# Antibody Fv variants against a bacterial FeoA-like protein

The target was a bacterial ferrous iron transporter FeoA-like domain-containing protein.

Target sequence: MMPLTSVNPGKEVTLIDIYGGRGIRSKLYSMGLIPGVRLTVLGTRGGPILIAVNDTRLALGFGMAKRIMVE

Starting heavy chain (HC) and light chain (LC), each numbered sequentially: VH: QVQLVQSGAEVKKPGSSVKVSCKASGGNFIYDDFSWVRQAPGQGLEYLGWIFPLVDSTKYNEKFKGRVTITADKSTSTAYMELSSLRSEDTAVYYCARGLDDGSYSIPIDYWGQGTMVTVSS VL: DVVMTQSPLSLPVTLGQPASISCRSSQSVLLFEVDNNLYWFQQRPGQSPRRLIYKASNRASGVPDRFSGSGSGTDFTLKISRVEAEDVGVYYCMQSLFLPLTFGQGTKLEIK

Here is the predicted structure of the unmutated complex.
Amino acid sequence: MMPLTSVNPGKEVTLIDIYGGRGIRSKLYSMGLIPGVRLTVLGTRGGPILIAVNDTRLALGFGMAKRIMVE
Amino acid sequence: QVQLVQSGAEVKKPGSSVKVSCKASGGNFIYDDFSWVRQAPGQGLEYLGWIFPLVDSTKYNEKFKGRVTITADKSTSTAYMELSSLRSEDTAVYYCARGLDDGSYSIPIDYWGQGTMVTVSS
Amino acid sequence: DVVMTQSPLSLPVTLGQPASISCRSSQSVLLFEVDNNLYWFQQRPGQSPRRLIYKASNRASGVPDRFSGSGSGTDFTLKISRVEAEDVGVYYCMQSLFLPLTFGQGTKLEIK
């Protein structure tokens, strides 16, 4: 299990858990980022991490991505 | 009641290394962000890098890649920054900065330490 | 790196008069069309920086309401409605979306 920010571009991983609580979990869930979902890291723009999940591309800032644990 | 207390001023020779400590109190150390920022005399602010202690994740300003190492000791709630191969232009006040976990999308900077003067004299 | 450009760099102001500082980023710092990842810090002479504004427009706890921030995307403004003697110092904008975090050059506010 590793943070999403450590995943190399091109790798497909499974979302395991989201650390933190308050509003961050709700925001990520509304975007389809829930435990068990498969996602692919597409790259980084020097900050936000671009991912693909369920035929959708999303950009995540480090404040969110650092809390997403995968595989 | 968040507090960041840094180690004392240092005088160093060119080519040596310096390691600055930042003792954190209040908040929840492993869930917060710790950044290092420096300010040369009479100059602006320059970002060195960041650590997220929960998972020991770090990112560095590429300008300093290979010379900066940022670590955290969870047992003492202390962040560290080490700068190697010191040059006279590294003379600056070095700040640690803390971002509290509030669910934000980015890396916050909410509180600053008192600063540590590092003088590199030849 | 995202370049943050402040204007003016030197700002002499008469006590009681308004002051305005501009900050422009080389890339949008707006995330999800809602979060402007922009900070304003104040550094009084001889002190560490202090957070004034986060997310472009939110005042930090303990910051007087004469300070306000505005703007979105790439263009941001810090306003002081009535400058007081204690406001002397250097003001920095910072973007927090892209690593490395980057600061504007600073604006030195002085009393005439």

All structures and binding changes described here were predicted by computation, not observed experimentally.

## Round 1: HC Ser106 to Thr

The binder was modified through HC Ser106 to Thr in CDR-H3, and its predicted affinity held steady. Neither version could be placed reliably on the target, so the added methyl group could not be interpreted structurally. The starting design remained the incumbent.

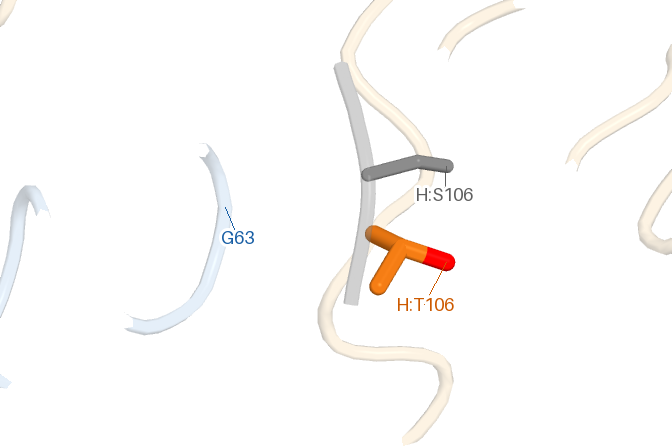
HC Ser106 to Thr near target Gly63, with the old side chain gray, the new one orange and the target blue. These views use one predicted model apiece and draw its polar contacts as dashes; the description keeps to bonds found in a majority of the models.

## Round 2: HC Ser106 to Gly

What HC Ser106 to Gly produced was tighter predicted binding. The complex now had a well-defined arrangement, with the glycine just grazing target Gly63. Compared with serine and threonine, glycine may have allowed a closer approach or a more suitable loop conformation. This variant became the incumbent.

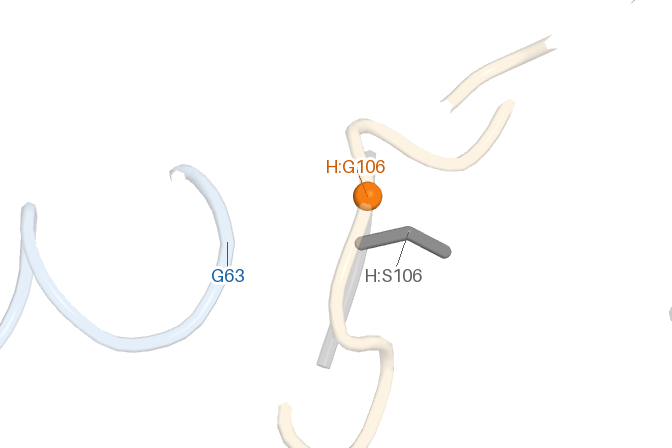
HC Ser106 to Gly, shown with target Gly63.

## Round 3: HC Ile107 to Val

When HC Ile107 to Val was introduced into CDR-H3, binding was predicted to weaken. Isoleucine had rested against target Phe62, whereas the valine variant had no dependable placement. Shortening the side chain probably compromised this hydrophobic contact, and isoleucine was retained.

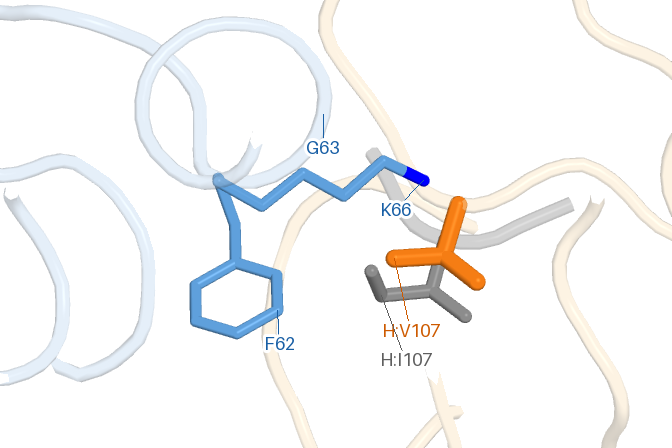
HC Ile107 to Val, with target Phe62, Gly63 and Lys66.

## Round 4: HC Val55 to Tyr, Tyr105 to Leu and Ile107 to Pro

The binder received HC Val55 to Tyr, Tyr105 to Leu and Ile107 to Pro together, and its computed affinity fell. In CDR-H2, HC Val55 had contacted target Pro3 and Met69. In CDR-H3, HC Tyr105 had formed main-chain hydrogen bonds with target Phe62 and Gly63 and lain against Met64, while HC Ile107 had met target Phe62. The variant's binding mode was uncertain, and no single substitution could be blamed. None was kept.

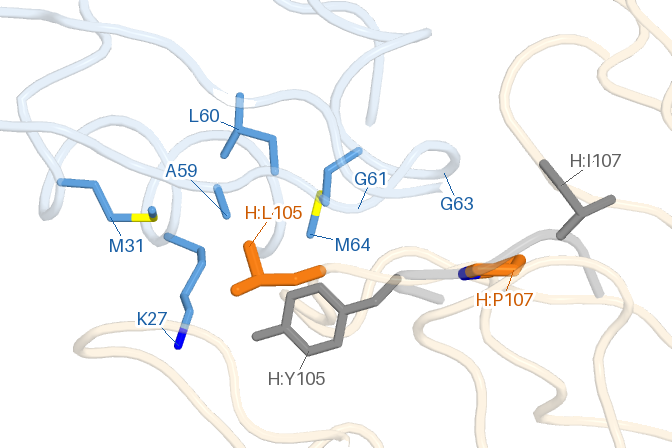
HC Tyr105 to Leu and Ile107 to Pro, with target residues including Gly61, Gly63 and Met64.

## Round 5: LC Leu99 to Gln

LC Leu99 to Gln in CDR-L3 produced weaker predicted binding. Leucine had shared a backbone hydrogen bond with target Gly46 and packed against target Phe62, but no reliable contacts could be assigned to glutamine. A polar amide was probably a poorer partner for the aromatic ring, and the incumbent stood.

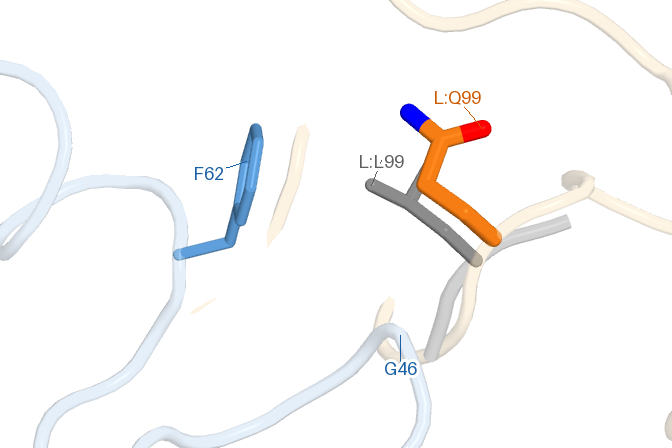
LC Leu99 to Gln, with target Gly46 and Phe62.

## Round 6: HC Phe52 to Glu

With HC Phe52 to Glu in CDR-H2, modelled binding weakened sharply. Phenylalanine had lain against target Lys66 and Arg67, and the glutamate variant could not be positioned with confidence. Although glutamate offered a complementary charge, these long basic side chains appeared to favor an aromatic surface here. The substitution was dropped.

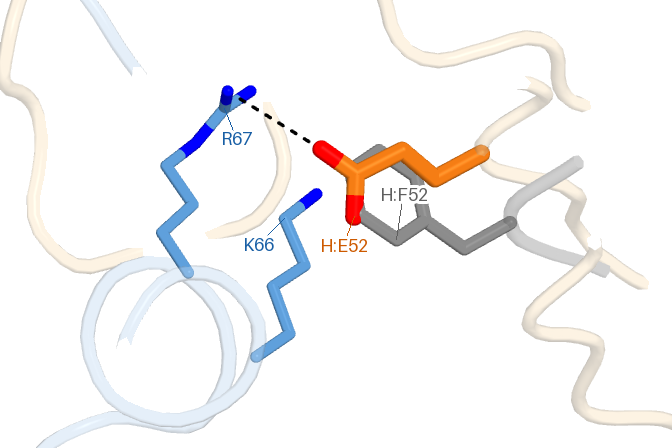
HC Phe52 to Glu, with target Lys66 and Arg67.

## Round 7: HC Phe52 to Trp

The binder was altered through HC Phe52 to Trp, and its predicted affinity barely moved. Tryptophan preserved the contacts with target Lys66 and Arg67 and also reached Tyr19, consistent with an aromatic preference. Elsewhere, LC Leu99 lost its hydrogen bond with target Gly46, possibly offsetting the added contact. Phenylalanine stayed.

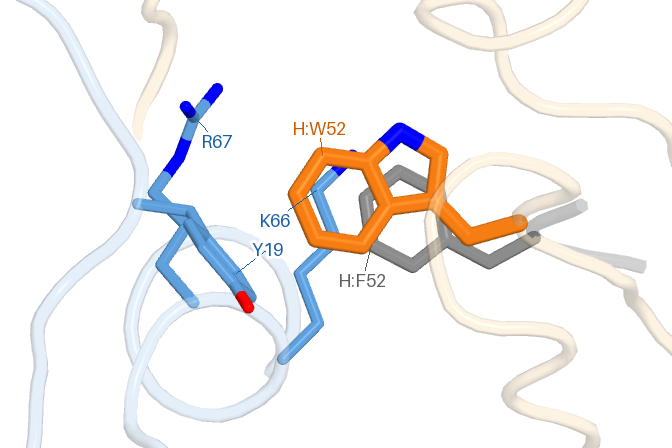
HC Phe52 to Trp, with target Tyr19, Lys66 and Arg67.

## Round 8: HC Tyr105 to Asn

What HC Tyr105 to Asn produced was much tighter predicted binding. Asparagine kept the main-chain bonds with target Phe62 and Gly63 and the contact with Met64. It also fitted against target Gly61 and hydrogen-bonded to its backbone. Glycine leaves its backbone accessible, which plausibly suited a short polar side chain.

Elsewhere, HC Asp33 gained a salt bridge with target Arg67, HC Asp102 bonded to the backbone of target Gly21, and LC Phe32 met target Leu60. This variant became the incumbent.

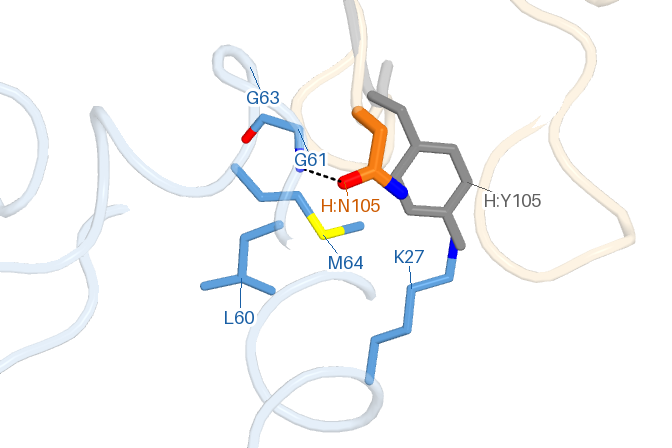
HC Tyr105 to Asn, with target Lys27, Leu60, Gly61, Gly63 and Met64.

## Round 9: HC Leu54 to Ala

When HC Leu54 to Ala was introduced into CDR-H2, computed binding improved. Leucine had packed against target Tyr19, which alanine only brushed. HC Val55 now reached that tyrosine, HC Tyr31 met target Gly20, and HC Asp101 replaced HC Asp102 in bonding to target Gly21. Target Arg67, however, lost its salt bridge with HC Asp33 and its contact with HC Asp102. The smaller side chain may have let neighboring residues settle more favorably, and it was carried forward.

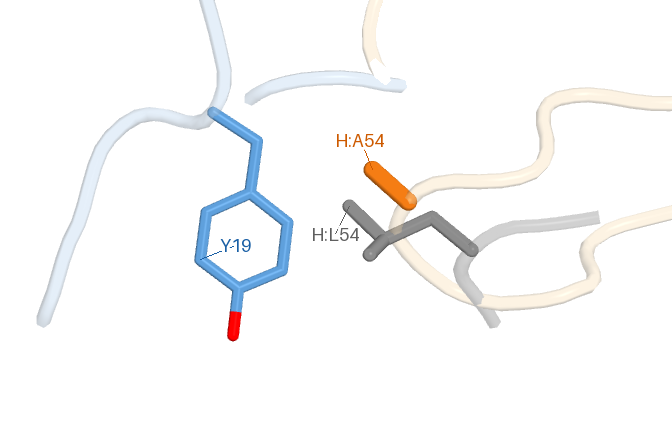
HC Leu54 to Ala, shown with target Tyr19.

## Round 10: HC Val55 to Ile

The binder was modified through HC Val55 to Ile, and its expected affinity held steady. Isoleucine kept valine's contacts with target Tyr19 and Met69 and added Pro3, while LC Leu31 reached target Ala59. The extra packing brought no evident benefit, so valine remained.

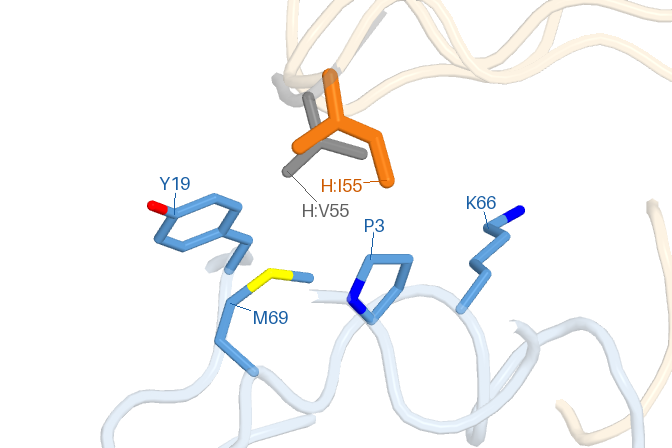
HC Val55 to Ile, with target Pro3, Tyr19, Lys66 and Met69.

## Round 11: HC Asn105 to Leu

HC Asn105 to Leu produced much weaker predicted binding. Leucine maintained the main-chain bonds with target Phe62 and Gly63 and the packing against Met64, but lost both the hydrogen bond and the packing at Gly61. HC Asp101 also lost contact with target Arg67. Since leucine and asparagine are similar in size, the result pointed to a need for polarity. Asparagine was retained.

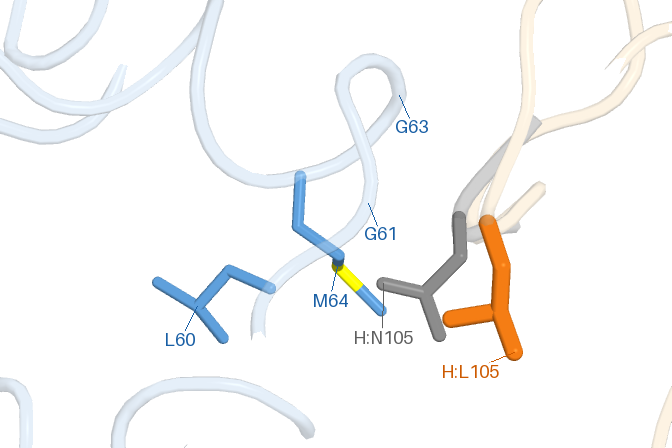
HC Asn105 to Leu, with target Leu60, Gly61, Gly63 and Met64.

## Round 12: LC Leu99 to Phe

When LC Leu99 to Phe was introduced, binding was predicted to weaken. The backbone bond with target Gly46 survived, but the packing against target Phe62 did not. Together with the glutamine result, this suggested that both leucine's shape and its hydrophobicity mattered. The incumbent stood.

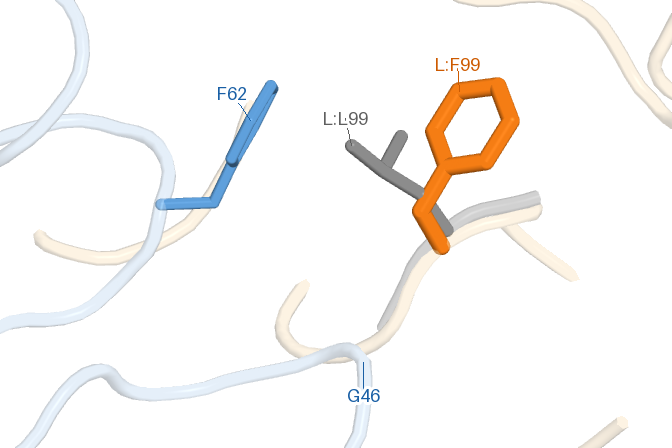
LC Leu99 to Phe, with target Gly46 and Phe62.

## Round 13: HC Ser57 to Leu

The binder was changed through HC Ser57 to Leu in CDR-H2, and its modelled affinity rose. Serine had made no persistent contact, whereas leucine reached target Phe62, probably extending the hydrophobic cover around that ring. This variant became the incumbent.

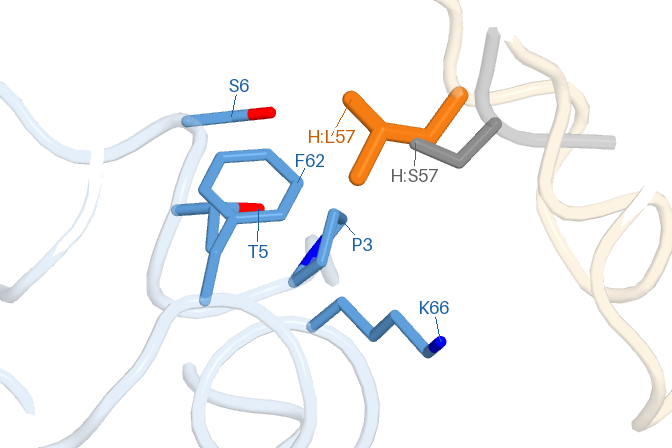
HC Ser57 to Leu, with target Pro3, Thr5, Ser6, Phe62 and Lys66.

## Round 14: HC Leu57 to Ser, Ser104 to Asp and Asn105 to Asp

What HC Leu57 to Ser, Ser104 to Asp and Asn105 to Asp produced together was essentially unaltered predicted binding. HC Ser57 gave up the contact with target Phe62, and HC Asp104, like serine, only skimmed target Gly63 and Met64. HC Asp105 kept its main-chain bonds but lost its interactions with target Gly61 and Met64. Meanwhile, the backbone of HC Asp102 gained a hydrogen bond to target Arg67. The contacts did not readily explain why the losses were tolerated. The incumbent was unchanged.

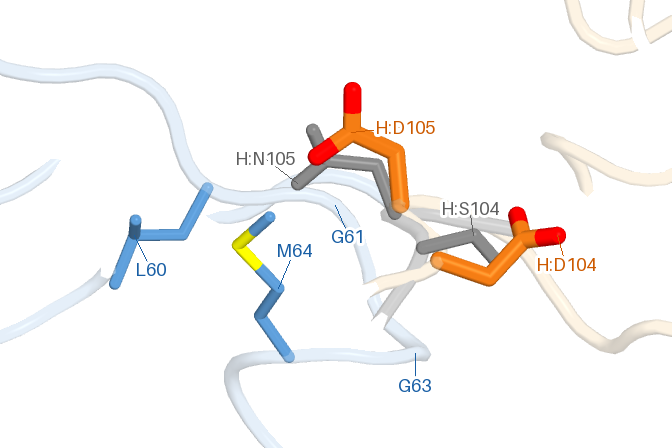
HC Asn105 to Asp and Ser104 to Asp, with target Leu60, Gly61, Gly63 and Met64.

## Round 15: HC Val55 to Ala, Gly103 to Ala and Ser104 to Asp

When HC Val55 to Ala, Gly103 to Ala and Ser104 to Asp were introduced together, predicted binding improved. HC Ala55 stayed against target Tyr19 but no longer reached Met69. In CDR-H3, HC Ala103 exchanged glycine's backbone hydrogen bond to target Lys27 for glancing contacts with Gly23, Ile24 and Met64. HC Asp104 formed a main-chain bond with target Met64, which serine had only brushed.

HC Phe52 also reached target Tyr19, and the HC Asp102 backbone bonded to target Arg67. The individual contributions could not be separated, and all three substitutions entered the incumbent.

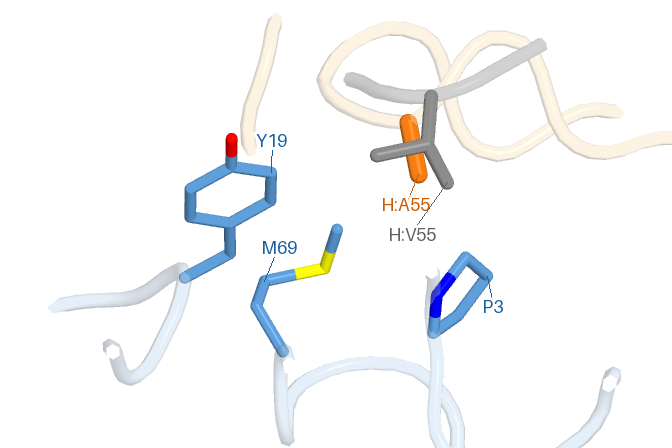
HC Val55 to Ala, with target Pro3, Tyr19 and Met69.

## Round 16: HC Trp50 to Pro, Asn105 to Leu and Ile107 to Met

The binder received HC Trp50 to Pro, Asn105 to Leu and Ile107 to Met, and its computed affinity fell steeply. In CDR-H2, HC Trp50 had packed against target Phe62 and Lys66, whereas proline made no lasting contact. HC Leu105 lay against target Lys27 and Met64 without any of asparagine's hydrogen bonds. HC Met107 still met target Phe62 and added Gly63.

Elsewhere, HC Asp102 lost its hold on target Gly21 and Ile24, although HC Asp101 engaged target Gly21 and Arg67 and HC Leu57 reached target Lys66. Round 11 made HC Leu105 a likely contributor to the decline, but the other substitutions were not tested alone. None was kept.

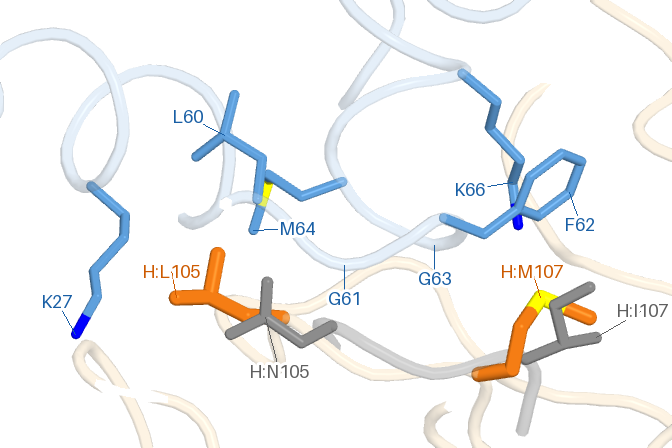
HC Asn105 to Leu and Ile107 to Met, with target residues including Lys27, Gly61, Phe62, Gly63 and Met64.

## Round 17: HC Thr58 to Ala, Ala103 to Ser and Asn105 to Tyr

HC Thr58 to Ala, Ala103 to Ser and Asn105 to Tyr together produced weaker predicted binding. Neither residue at HC position 58 in CDR-H2 engaged the target steadily, while HC Ser103 replaced alanine's light contacts with packing against target Lys27. HC Tyr105 lost asparagine's interactions with target Gly61 but kept the others. Hydrogen bonds from HC Asp102 to target Ile24 and from HC Asp104 to target Met64 also disappeared. The decline agreed with the preference for asparagine in round 8, though it could not be assigned to tyrosine alone. The incumbent stood.

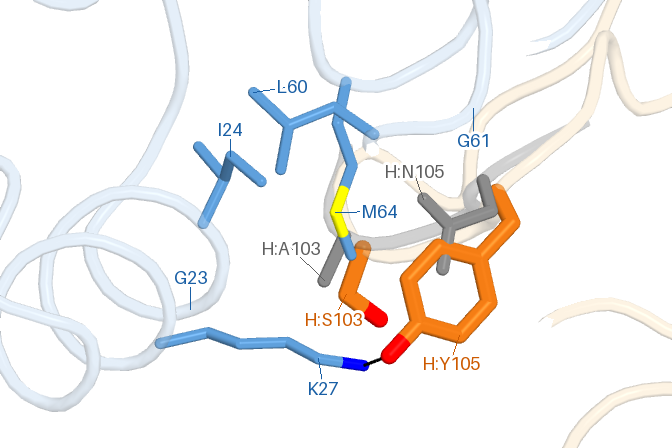
HC Asn105 to Tyr and Ala103 to Ser, with target residues including Ile24, Lys27, Gly61 and Met64.

## The resulting design and its interface

The best design overall came from round 15 and was predicted to bind far better than the start, with a confidently modelled interface. It carried HC Ala54, Ala55, Leu57, Ala103, Asp104, Asn105 and Gly106, with the LC unchanged.

Final sequence: VH: QVQLVQSGAEVKKPGSSVKVSCKASGGNFIYDDFSWVRQAPGQGLEYLGWIFPAADLTKYNEKFKGRVTITADKSTSTAYMELSSLRSEDTAVYYCARGLDDADNGIPIDYWGQGTMVTVSS VL: DVVMTQSPLSLPVTLGQPASISCRSSQSVLLFEVDNNLYWFQQRPGQSPRRLIYKASNRASGVPDRFSGSGSGTDFTLKISRVEAEDVGVYYCMQSLFLPLTFGQGTKLEIK

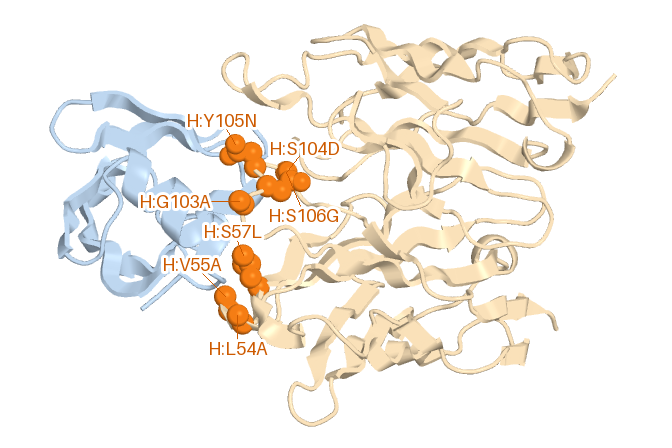
The final complex, with the target pale blue, the binder pale orange and side chains differing from the start as orange spheres.

The predictions favored a hydrophobic enclosure around target Phe62, built mainly from HC Trp50, HC Leu57, HC Ile107 and LC Leu99. At target Lys66 and Arg67, they favored an aromatic residue at HC position 52, with HC Asp33 supplying the salt bridges. HC Asp102 bonded to the backbone of target Gly21 and Ile24, and LC Leu31, Leu97 and Phe98 covered target Pro48, although these positions were not varied.

Along target Gly61 to Met64, the predictions favored glycine at HC position 106 and a short polar residue at HC position 105, where asparagine had the clearest support and aspartate was tolerated in combination. Near target Tyr19, they preferred alanine at HC position 54 and gave no reward for extra bulk at HC position 55. The choices predicted to be worth avoiding were glutamate at HC position 52, leucine or tyrosine at HC position 105, valine at HC position 107, and glutamine or phenylalanine at LC position 99.